Fitting an antibody to a Streptosporangium oxidoreductase

How does an antibody hold a surface where charged and oily side chains lie side by side? This site on a TIGR03668 family PPOX class F420-dependent oxidoreductase from Streptosporangium mixes arginines and acidic residues with leucines, alanines and valines. Burying nonpolar groups is generally favorable, but a charge taken out of water needs a partner.

Target sequence: MVEGVRLDLVEARSRFEAARVARLATVSEDNCPHLVPVTFAVVDEMIAIAIDHKPKSTVRLRRLANIAVNPQVSLLVDEYDDDWDRLWWVRADGHAQVREDGPERTRALEQLIARYGQYQEVPPTGPVILVHVTGWTGWSFR

Starting antibody Fv: VH: EVQLVESGGGVVQPGRSLRLSCAASGFTLSDYDNHWVRQAPGRGLEWVAVIYGGSGKTHYVDSVKGRFTISRDNSKNTLYLQMNSLRAEDTAVYFCASVLETDELYYGYWGQGTLVTVSS VL: DIQMTQSPSSLSASVGDRVTITCRASQSILIILNWYQQKPGKAPNLLIFAASSLESGVPSRFSGSGSGTEFTLTISSLQPEDFAAYYCLQALKTPWTFGQGTRLEIK

Here is the predicted structure of the unmutated complex.
Amino acid sequence: MVEGVRLDLVEARSRFEAARVARLATVSEDNCPHLVPVTFAVVDEMIAIAIDHKPKSTVRLRRLANIAVNPQVSLLVDEYDDDWDRLWWVRADGHAQVREDGPERTRALEQLIARYGQYQEVPPTGPVILVHVTGWTGWSFR
Amino acid sequence: EVQLVESGGGVVQPGRSLRLSCAASGFTLSDYDNHWVRQAPGRGLEWVAVIYGGSGKTHYVDSVKGRFTISRDNSKNTLYLQMNSLRAEDTAVYFCASVLETDELYYGYWGQGTLVTVSS
Amino acid sequence: DIQMTQSPSSLSASVGDRVTITCRASQSILIILNWYQQKPGKAPNLLIFAASSLESGVPSRFSGSGSGTEFTLTISSLQPEDFAAYYCLQALKTPWTFGQGTRLEIK
Repeated sequence: MVEGVRLDLVEARSRFEAARVARLATVSEDNCPHLVPVTFAVVDEMIAIAIDHKPKSTVRLRRLANIAVNPQVSLLVDEYDDDWDRLWWVRADGHAQVREDGPERTRALEQLIARYGQYQEVPPTGPVILVHVTGWTGWSFR
Repeated sequence: EVQLVESGGGVVQPGRSLRLSCAASGFTLSDYDNHWVRQAPGRGLEWVAVIYGGSGKTHYVDSVKGRFTISRDNSKNTLYLQMNSLRAEDTAVYFCASVLETDELYYGYWGQGTLVTVSS
Repeated sequence: DIQMTQSPSSLSASVGDRVTITCRASQSILIILNWYQQKPGKAPNLLIFAASSLESGVPSRFSGSGSGTEFTLTISSLQPEDFAAYYCLQALKTPWTFGQGTRLEIK
């Protein structure tokens, strides 16, 4: 069985940027993992995630509370195919901050709105999570 | 329909024990975070304890640590508060309250409350 | 522990008045602040979560604002059914803590 290949930084970032959904991992005050799908945008050295008021008045407070007590986070994107030659994943590891206002939030929202039609229709009004990426790890089968 | 119904309150002497029950219907307790909140007569609300859904981990306000134990019986879909070494300052209406959204941190449902009176 | 200081502790007002209640947190709680209404002899009901999000079925005269350490609940035109006690709650970390409450009474 051929062993996989570590992606270089440029390729790992490129595949991450092309993905439409990532899985965000946060850790609670009880050291319990919390894993949720997120939409995102890569902005300079950051990954931006909006928190918005979706139908039925949900704001996703648990991830915000987790980040406030432990800013260490990871995001994963991947692609599964039954042709295993096409398998890959990329993980971004970093430290998250929550921005409730200011120029960083504004710039992040502009990028998120540009990427997602739903945000163009109903712009996010909540805070933005900004992840300063400290490491990119990528793998592909081939 | 979601319901939470407390029972087990009453009048007891200091140093004695009581167990409060909160019967849940319309949802599975172990899927969500469940709390006890109390209110002394004529006073404000005080958070007492939580048991987390998935993990079953617990936390308590300092004034009850070592005396109170929050627990649940999943087969009966019932939350409990075992209150030992009761003190006069534990006199309150005790509410159970649930966070029914796994991503959120607010009480969506409350019981009606049960009164505990600790007096000589 | 995070302390919540709520003011005023009581307030007399007339129907139609604009009413403002404030909470201050001893440290930043981001937007993880909820507002509850409690009528005599009843359990609290959620009004606002995440500082400014209105719970389903709550009248639009209720609004919330703030982030970090300072938060405000506003009733734009007071109605007879609004005479009740009001509590803020921080839910960032355990122990969760309520403000001491505001009793809103008819003038």

Residues are numbered sequentially along each chain, not by an antibody scheme. All structures and binding effects here are computed, not measured.

1. What does heavy-chain D33W do in CDR-H1, where the aspartate forms a salt bridge with target R62? Predicted affinity stays about level, so the starting design stands. The tryptophan rests against R62, while heavy-chain S55 replaces heavy-chain H59 as a hydrogen-bond partner of target D30. An aromatic ring can pair well with arginine, which may offset the lost salt bridge in this setting.

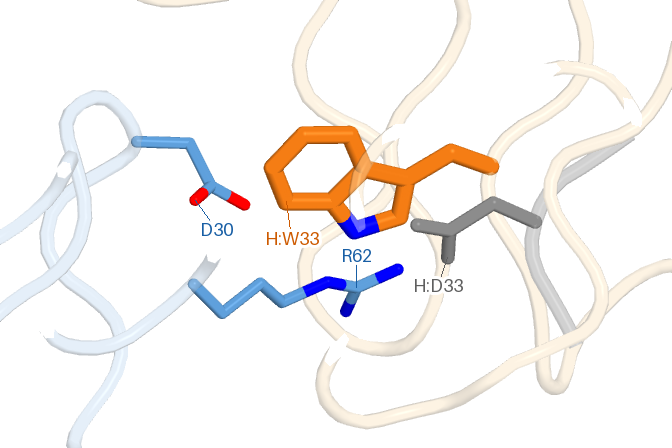
Heavy-chain D33W, with the old side chain in gray, the new one in orange, and target D30 and R62 in blue. In every panel, a dashed line is a polar contact in that particular model; a bond that most other predictions lack is treated as absent in the text.

2. Light-chain S53, in CDR-L2, only grazes target H53 and V59, so what comes of S53N? Predicted affinity hardly moves, and the serine stays. The longer asparagine lies against H53 and hydrogen-bonds to it. That bond may be worth little more than the bonds to water it replaces.

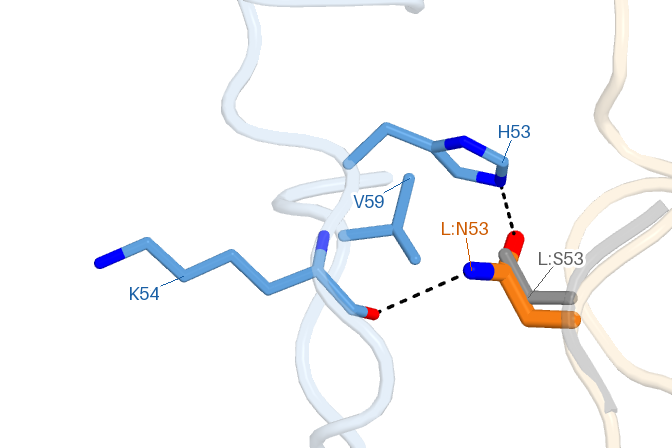
Light-chain S53N beside target H53, K54 and V59.

3. What about heavy-chain D103W in CDR-H3, which removes an aspartate that forms salt bridges with target R60 and R63 and a hydrogen bond with target H34? Predicted affinity is much the same, and the variant is set aside. The tryptophan trades those interactions for contact with target T58, but its backbone still bonds to the backbone of target L61 and R62. The preserved bonds and new packing may together cover the loss.

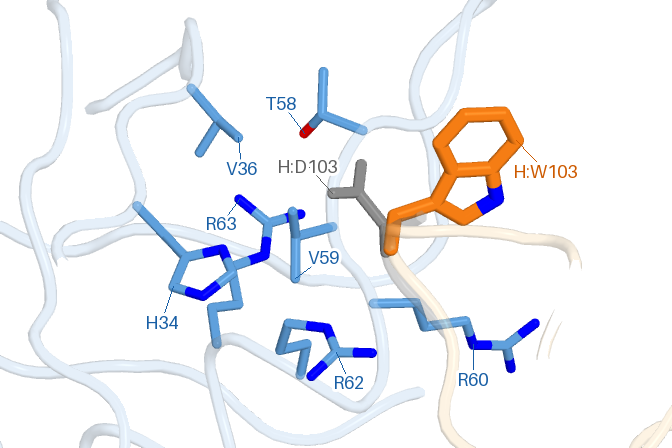
Heavy-chain D103W among target residues including H34, T58, R60, R62 and R63.

4. Heavy-chain Y52, in CDR-H2, leans on target D30. How does Y52W fare? Predicted affinity rises, and this becomes the best design so far. The tryptophan hydrogen-bonds to D30, and elsewhere light-chain K93 comes to rest on target V69. The indole NH is probably better placed than the tyrosine hydroxyl to donate a bond to this acidic loop.

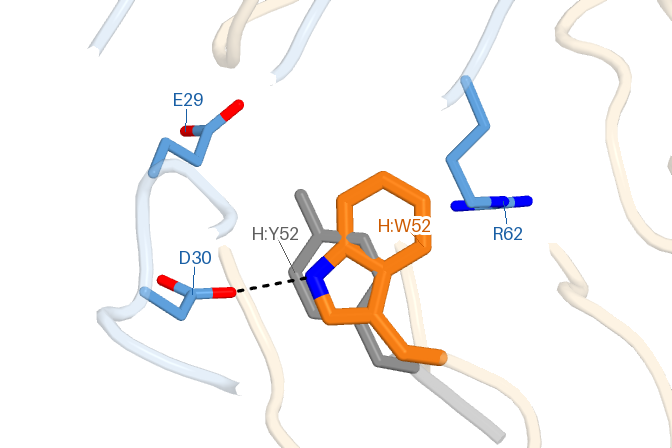
Heavy-chain Y52W with target E29, D30 and R62.

5. What happens with light-chain I32F in CDR-L1, where the isoleucine sits against L61, L64 and A65 of the target helix? Predicted affinity falls sharply, and the substitution is not kept. Phenylalanine touches the same residues, but light-chain I31 loses contact with target L61 and L64, and heavy-chain E104 loses its bond to the L61 backbone. With this patch already covered, the ring seems to unsettle its neighbors while adding little.

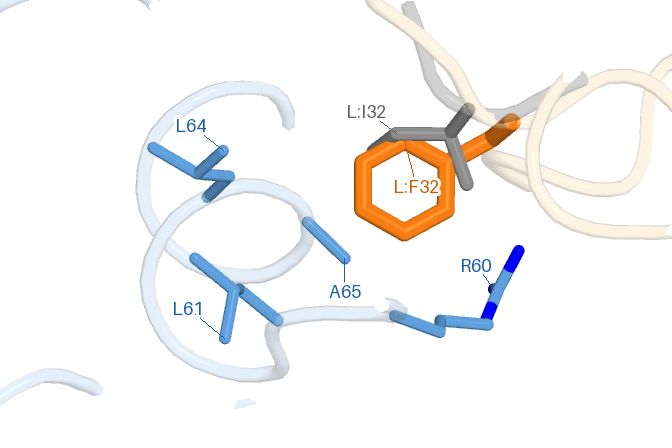
Light-chain I32F with target R60, L61, L64 and A65.

6. Heavy-chain W52 hydrogen-bonds to target D30, so how does a positive charge there, W52R, compare? There is no clear change in predicted affinity, and the tryptophan remains. Arginine forms salt bridges with target E29 and D30 but also comes close to target R62, and heavy-chain E104 loses a bond to the backbone of target R60. Repulsion between the arginines may cancel part of what the salt bridges offer.

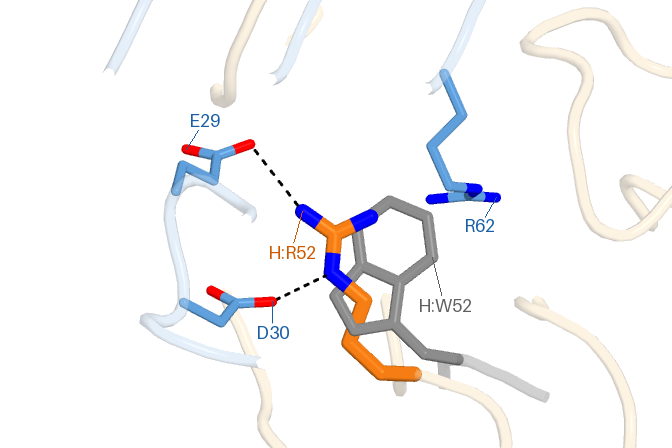
Heavy-chain W52R near target E29, D30 and R62.

7. Heavy-chain E101, in CDR-H3, has no lasting contact with the target. What is the effect of E101M? Predicted affinity rises, and the substitution is carried forward with Y52W. Methionine lies against target L61, and its backbone hydrogen-bonds to target R62. Other contacts shift too: heavy-chain D33 loses its salt bridge, heavy-chain W52 exchanges its hydrogen bond for packing against target E29 and D30, and heavy-chain S55 bonds to D30. A flexible nonpolar side chain likely suits the leucine better than a carboxylate does, though the wider rearrangement may also contribute.

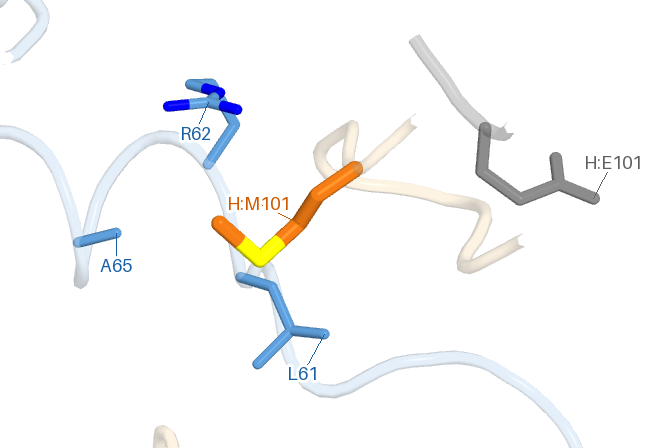
Heavy-chain E101M with target L61, R62 and A65, the old binder overlaid on the new pose.

8. With heavy-chain D33 now only brushing target R62, how does D33W fare in this background? It brings a large fall in predicted affinity, so the aspartate stays. Tryptophan again rests on R62, but heavy-chain M101 loses both its contact with target L61 and its backbone bond to R62. The ring probably competes with the arrangement around M101, which did not exist when the same substitution was tolerated.

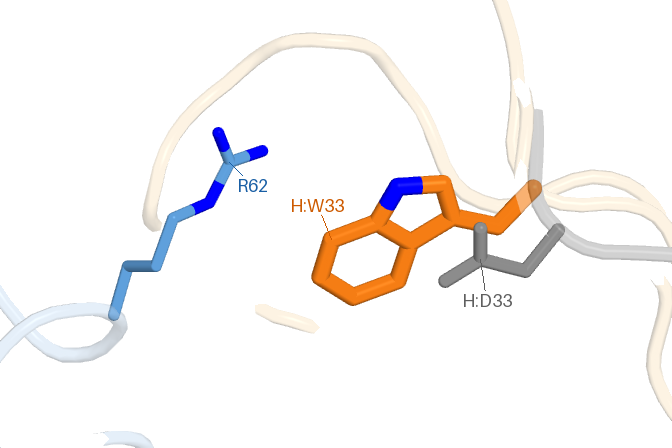
Heavy-chain D33W beside target R62.

9. What follows from heavy-chain D103G? In the best design so far, this aspartate lies against target R60 and R63, forms a salt bridge with R63, and bonds to the target backbone at R60, R62 and R63. Predicted affinity falls steeply, and the variant is dropped. Glycine makes only a backbone hydrogen bond to R62, and heavy-chain E104 loses its salt bridge with R60. Unlike the tryptophan tolerated in an earlier background, glycine offers no replacement packing, and it may also loosen the loop.

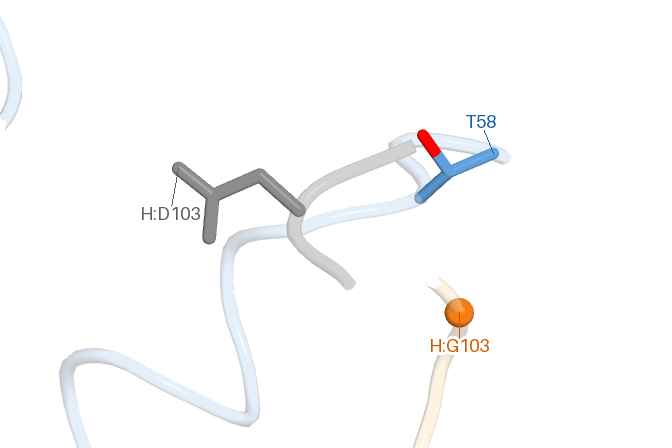
Heavy-chain D103G with target T58, the old binder overlaid on the new pose.

10. Heavy-chain L105, in CDR-H3, began against target L61 and R62 but now has no consistent partner. Does L105I matter? Predicted affinity is essentially unchanged, and leucine is retained. Isoleucine just skims target T58, so this exchange of similar side chains probably lies too far out to count.

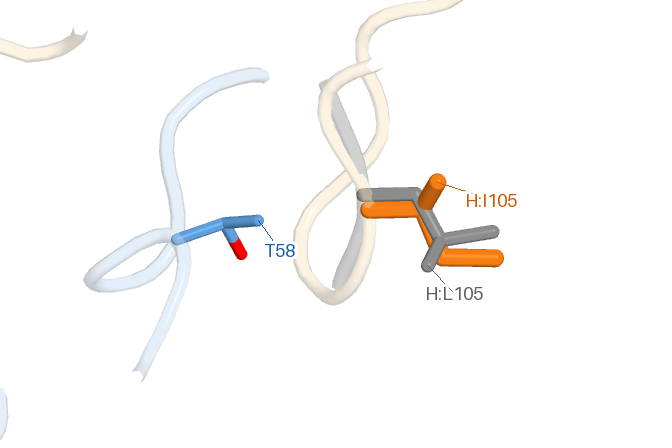
Heavy-chain L105I near target T58.

11. How does the design respond to heavy-chain T102F, at a CDR-H3 position whose backbone bonds to the backbone of target R62? Predicted affinity falls a long way, and threonine stays. The bond disappears, and phenylalanine finds no stable contact with the target. A small, beta-branched residue may help hold the loop in the shape that backbone pairing requires.

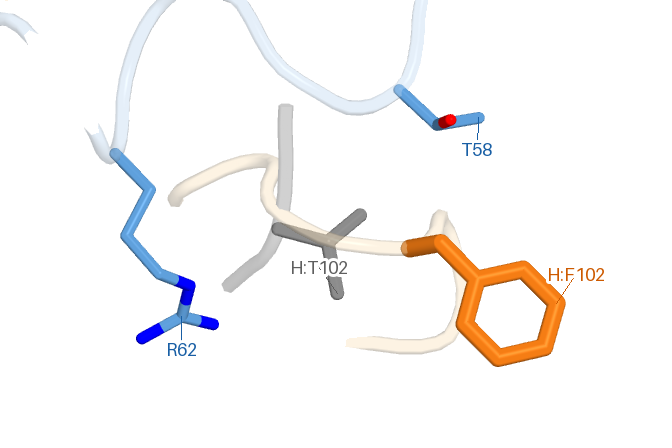
Heavy-chain T102F with target T58 and R62.

12. Light-chain L30, in CDR-L1, touches target L64, A68 and V98. What does L30I change? The variant leaves predicted affinity about where it was and is not adopted. Isoleucine keeps L64 and V98 but lets go of A68, while light-chain I31 picks up contact with L64. This looks like an even trade of nonpolar contacts.

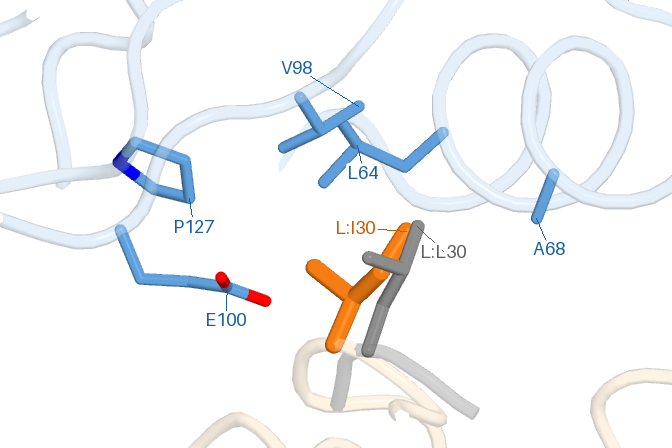
Light-chain L30I among target L64, A68, V98, E100 and P127.

13. Light-chain I32 now rests only on target A65, so what does I32F do here? Predicted affinity rises, making this the best design so far. The ring spans target L61, L64 and A65, and heavy-chain D103 gains a backbone bond to L61, although light-chain L30 loses L64 and light-chain I31 and A50 lose L61. Earlier, phenylalanine merely duplicated the contacts of isoleucine. In the arrangement that follows E101M, it appears to fill space the smaller residue no longer reaches.

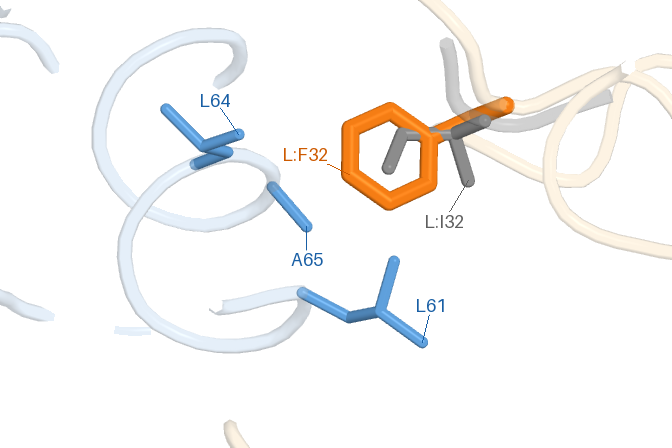
Light-chain I32F with target L61, L64 and A65.

14. What of light-chain L92Y in CDR-L3, where the leucine lies across target A65, A68 and V69? Predicted affinity falls markedly, and leucine is kept. Tyrosine touches A68 and hydrogen-bonds to its backbone but gives up A65 and V69. Light-chain L30 also loses A68, and heavy-chain D103 loses its backbone bond to target L61. The long, flat side chain probably fits these small nonpolar residues less snugly.

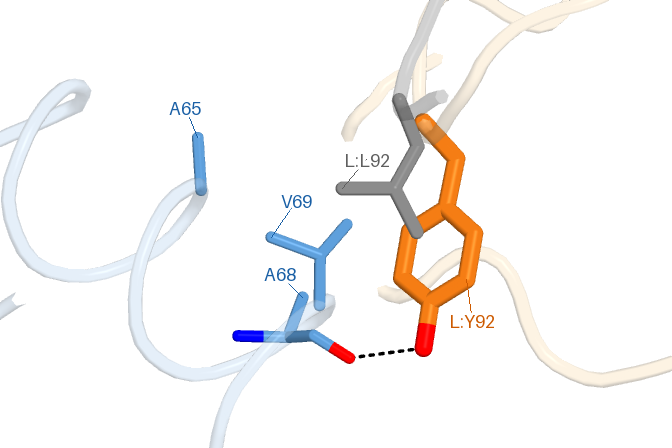
Light-chain L92Y with target A65, A68 and V69.

The best design overall combines heavy-chain Y52W and E101M with light-chain I32F. Its predicted affinity is far above that of the starting antibody, and its interface is modelled with confidence.

Final sequence: VH: EVQLVESGGGVVQPGRSLRLSCAASGFTLSDYDNHWVRQAPGRGLEWVAVIWGGSGKTHYVDSVKGRFTISRDNSKNTLYLQMNSLRAEDTAVYFCASVLMTDELYYGYWGQGTLVTVSS VL: DIQMTQSPSSLSASVGDRVTITCRASQSILIFLNWYQQKPGKAPNLLIFAASSLESGVPSRFSGSGSGTEFTLTISSLQPEDFAAYYCLQALKTPWTFGQGTRLEIK

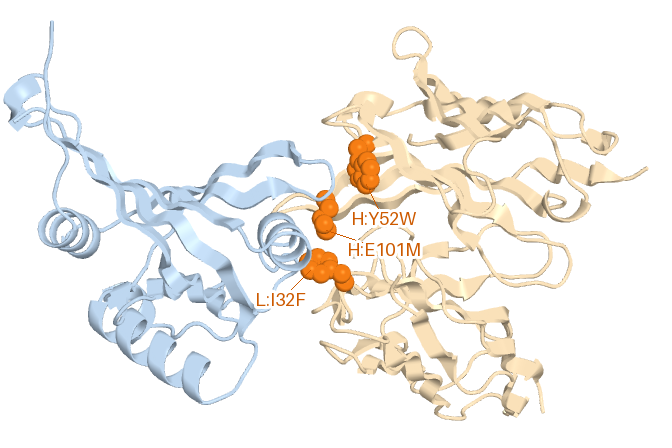
The whole final complex, with the target in pale blue, the antibody in pale orange and the substituted side chains as orange spheres.

So what does this target want from a binder? Along target R60 to R63, the predictions favor a CDR-H3 that pairs with the backbone and answers the positive charges. Heavy-chain T102 supplies a backbone bond, heavy-chain D103 and E104 form salt bridges with R63 and R60 respectively, and nonpolar heavy-chain M101 covers L61. At target E29 and D30, they favor tryptophan over tyrosine at heavy-chain position 52, with arginine about as good as tryptophan. Heavy-chain S55 and K57 and light-chain T94 add hydrogen bonds there.

On the nonpolar face of the target helix, the predictions favor hydrophobic side chains sized to the available space: leucine or isoleucine at light-chain position 30, leucine at 92, and phenylalanine at 32 once heavy-chain M101 is present. They argue against glycine at heavy-chain 103, phenylalanine at heavy-chain 102, tyrosine at light-chain 92, and tryptophan at heavy-chain 33 alongside M101. A bulky substitution is worth reassessing whenever the contacts around it shift, because its predicted effect can change with them.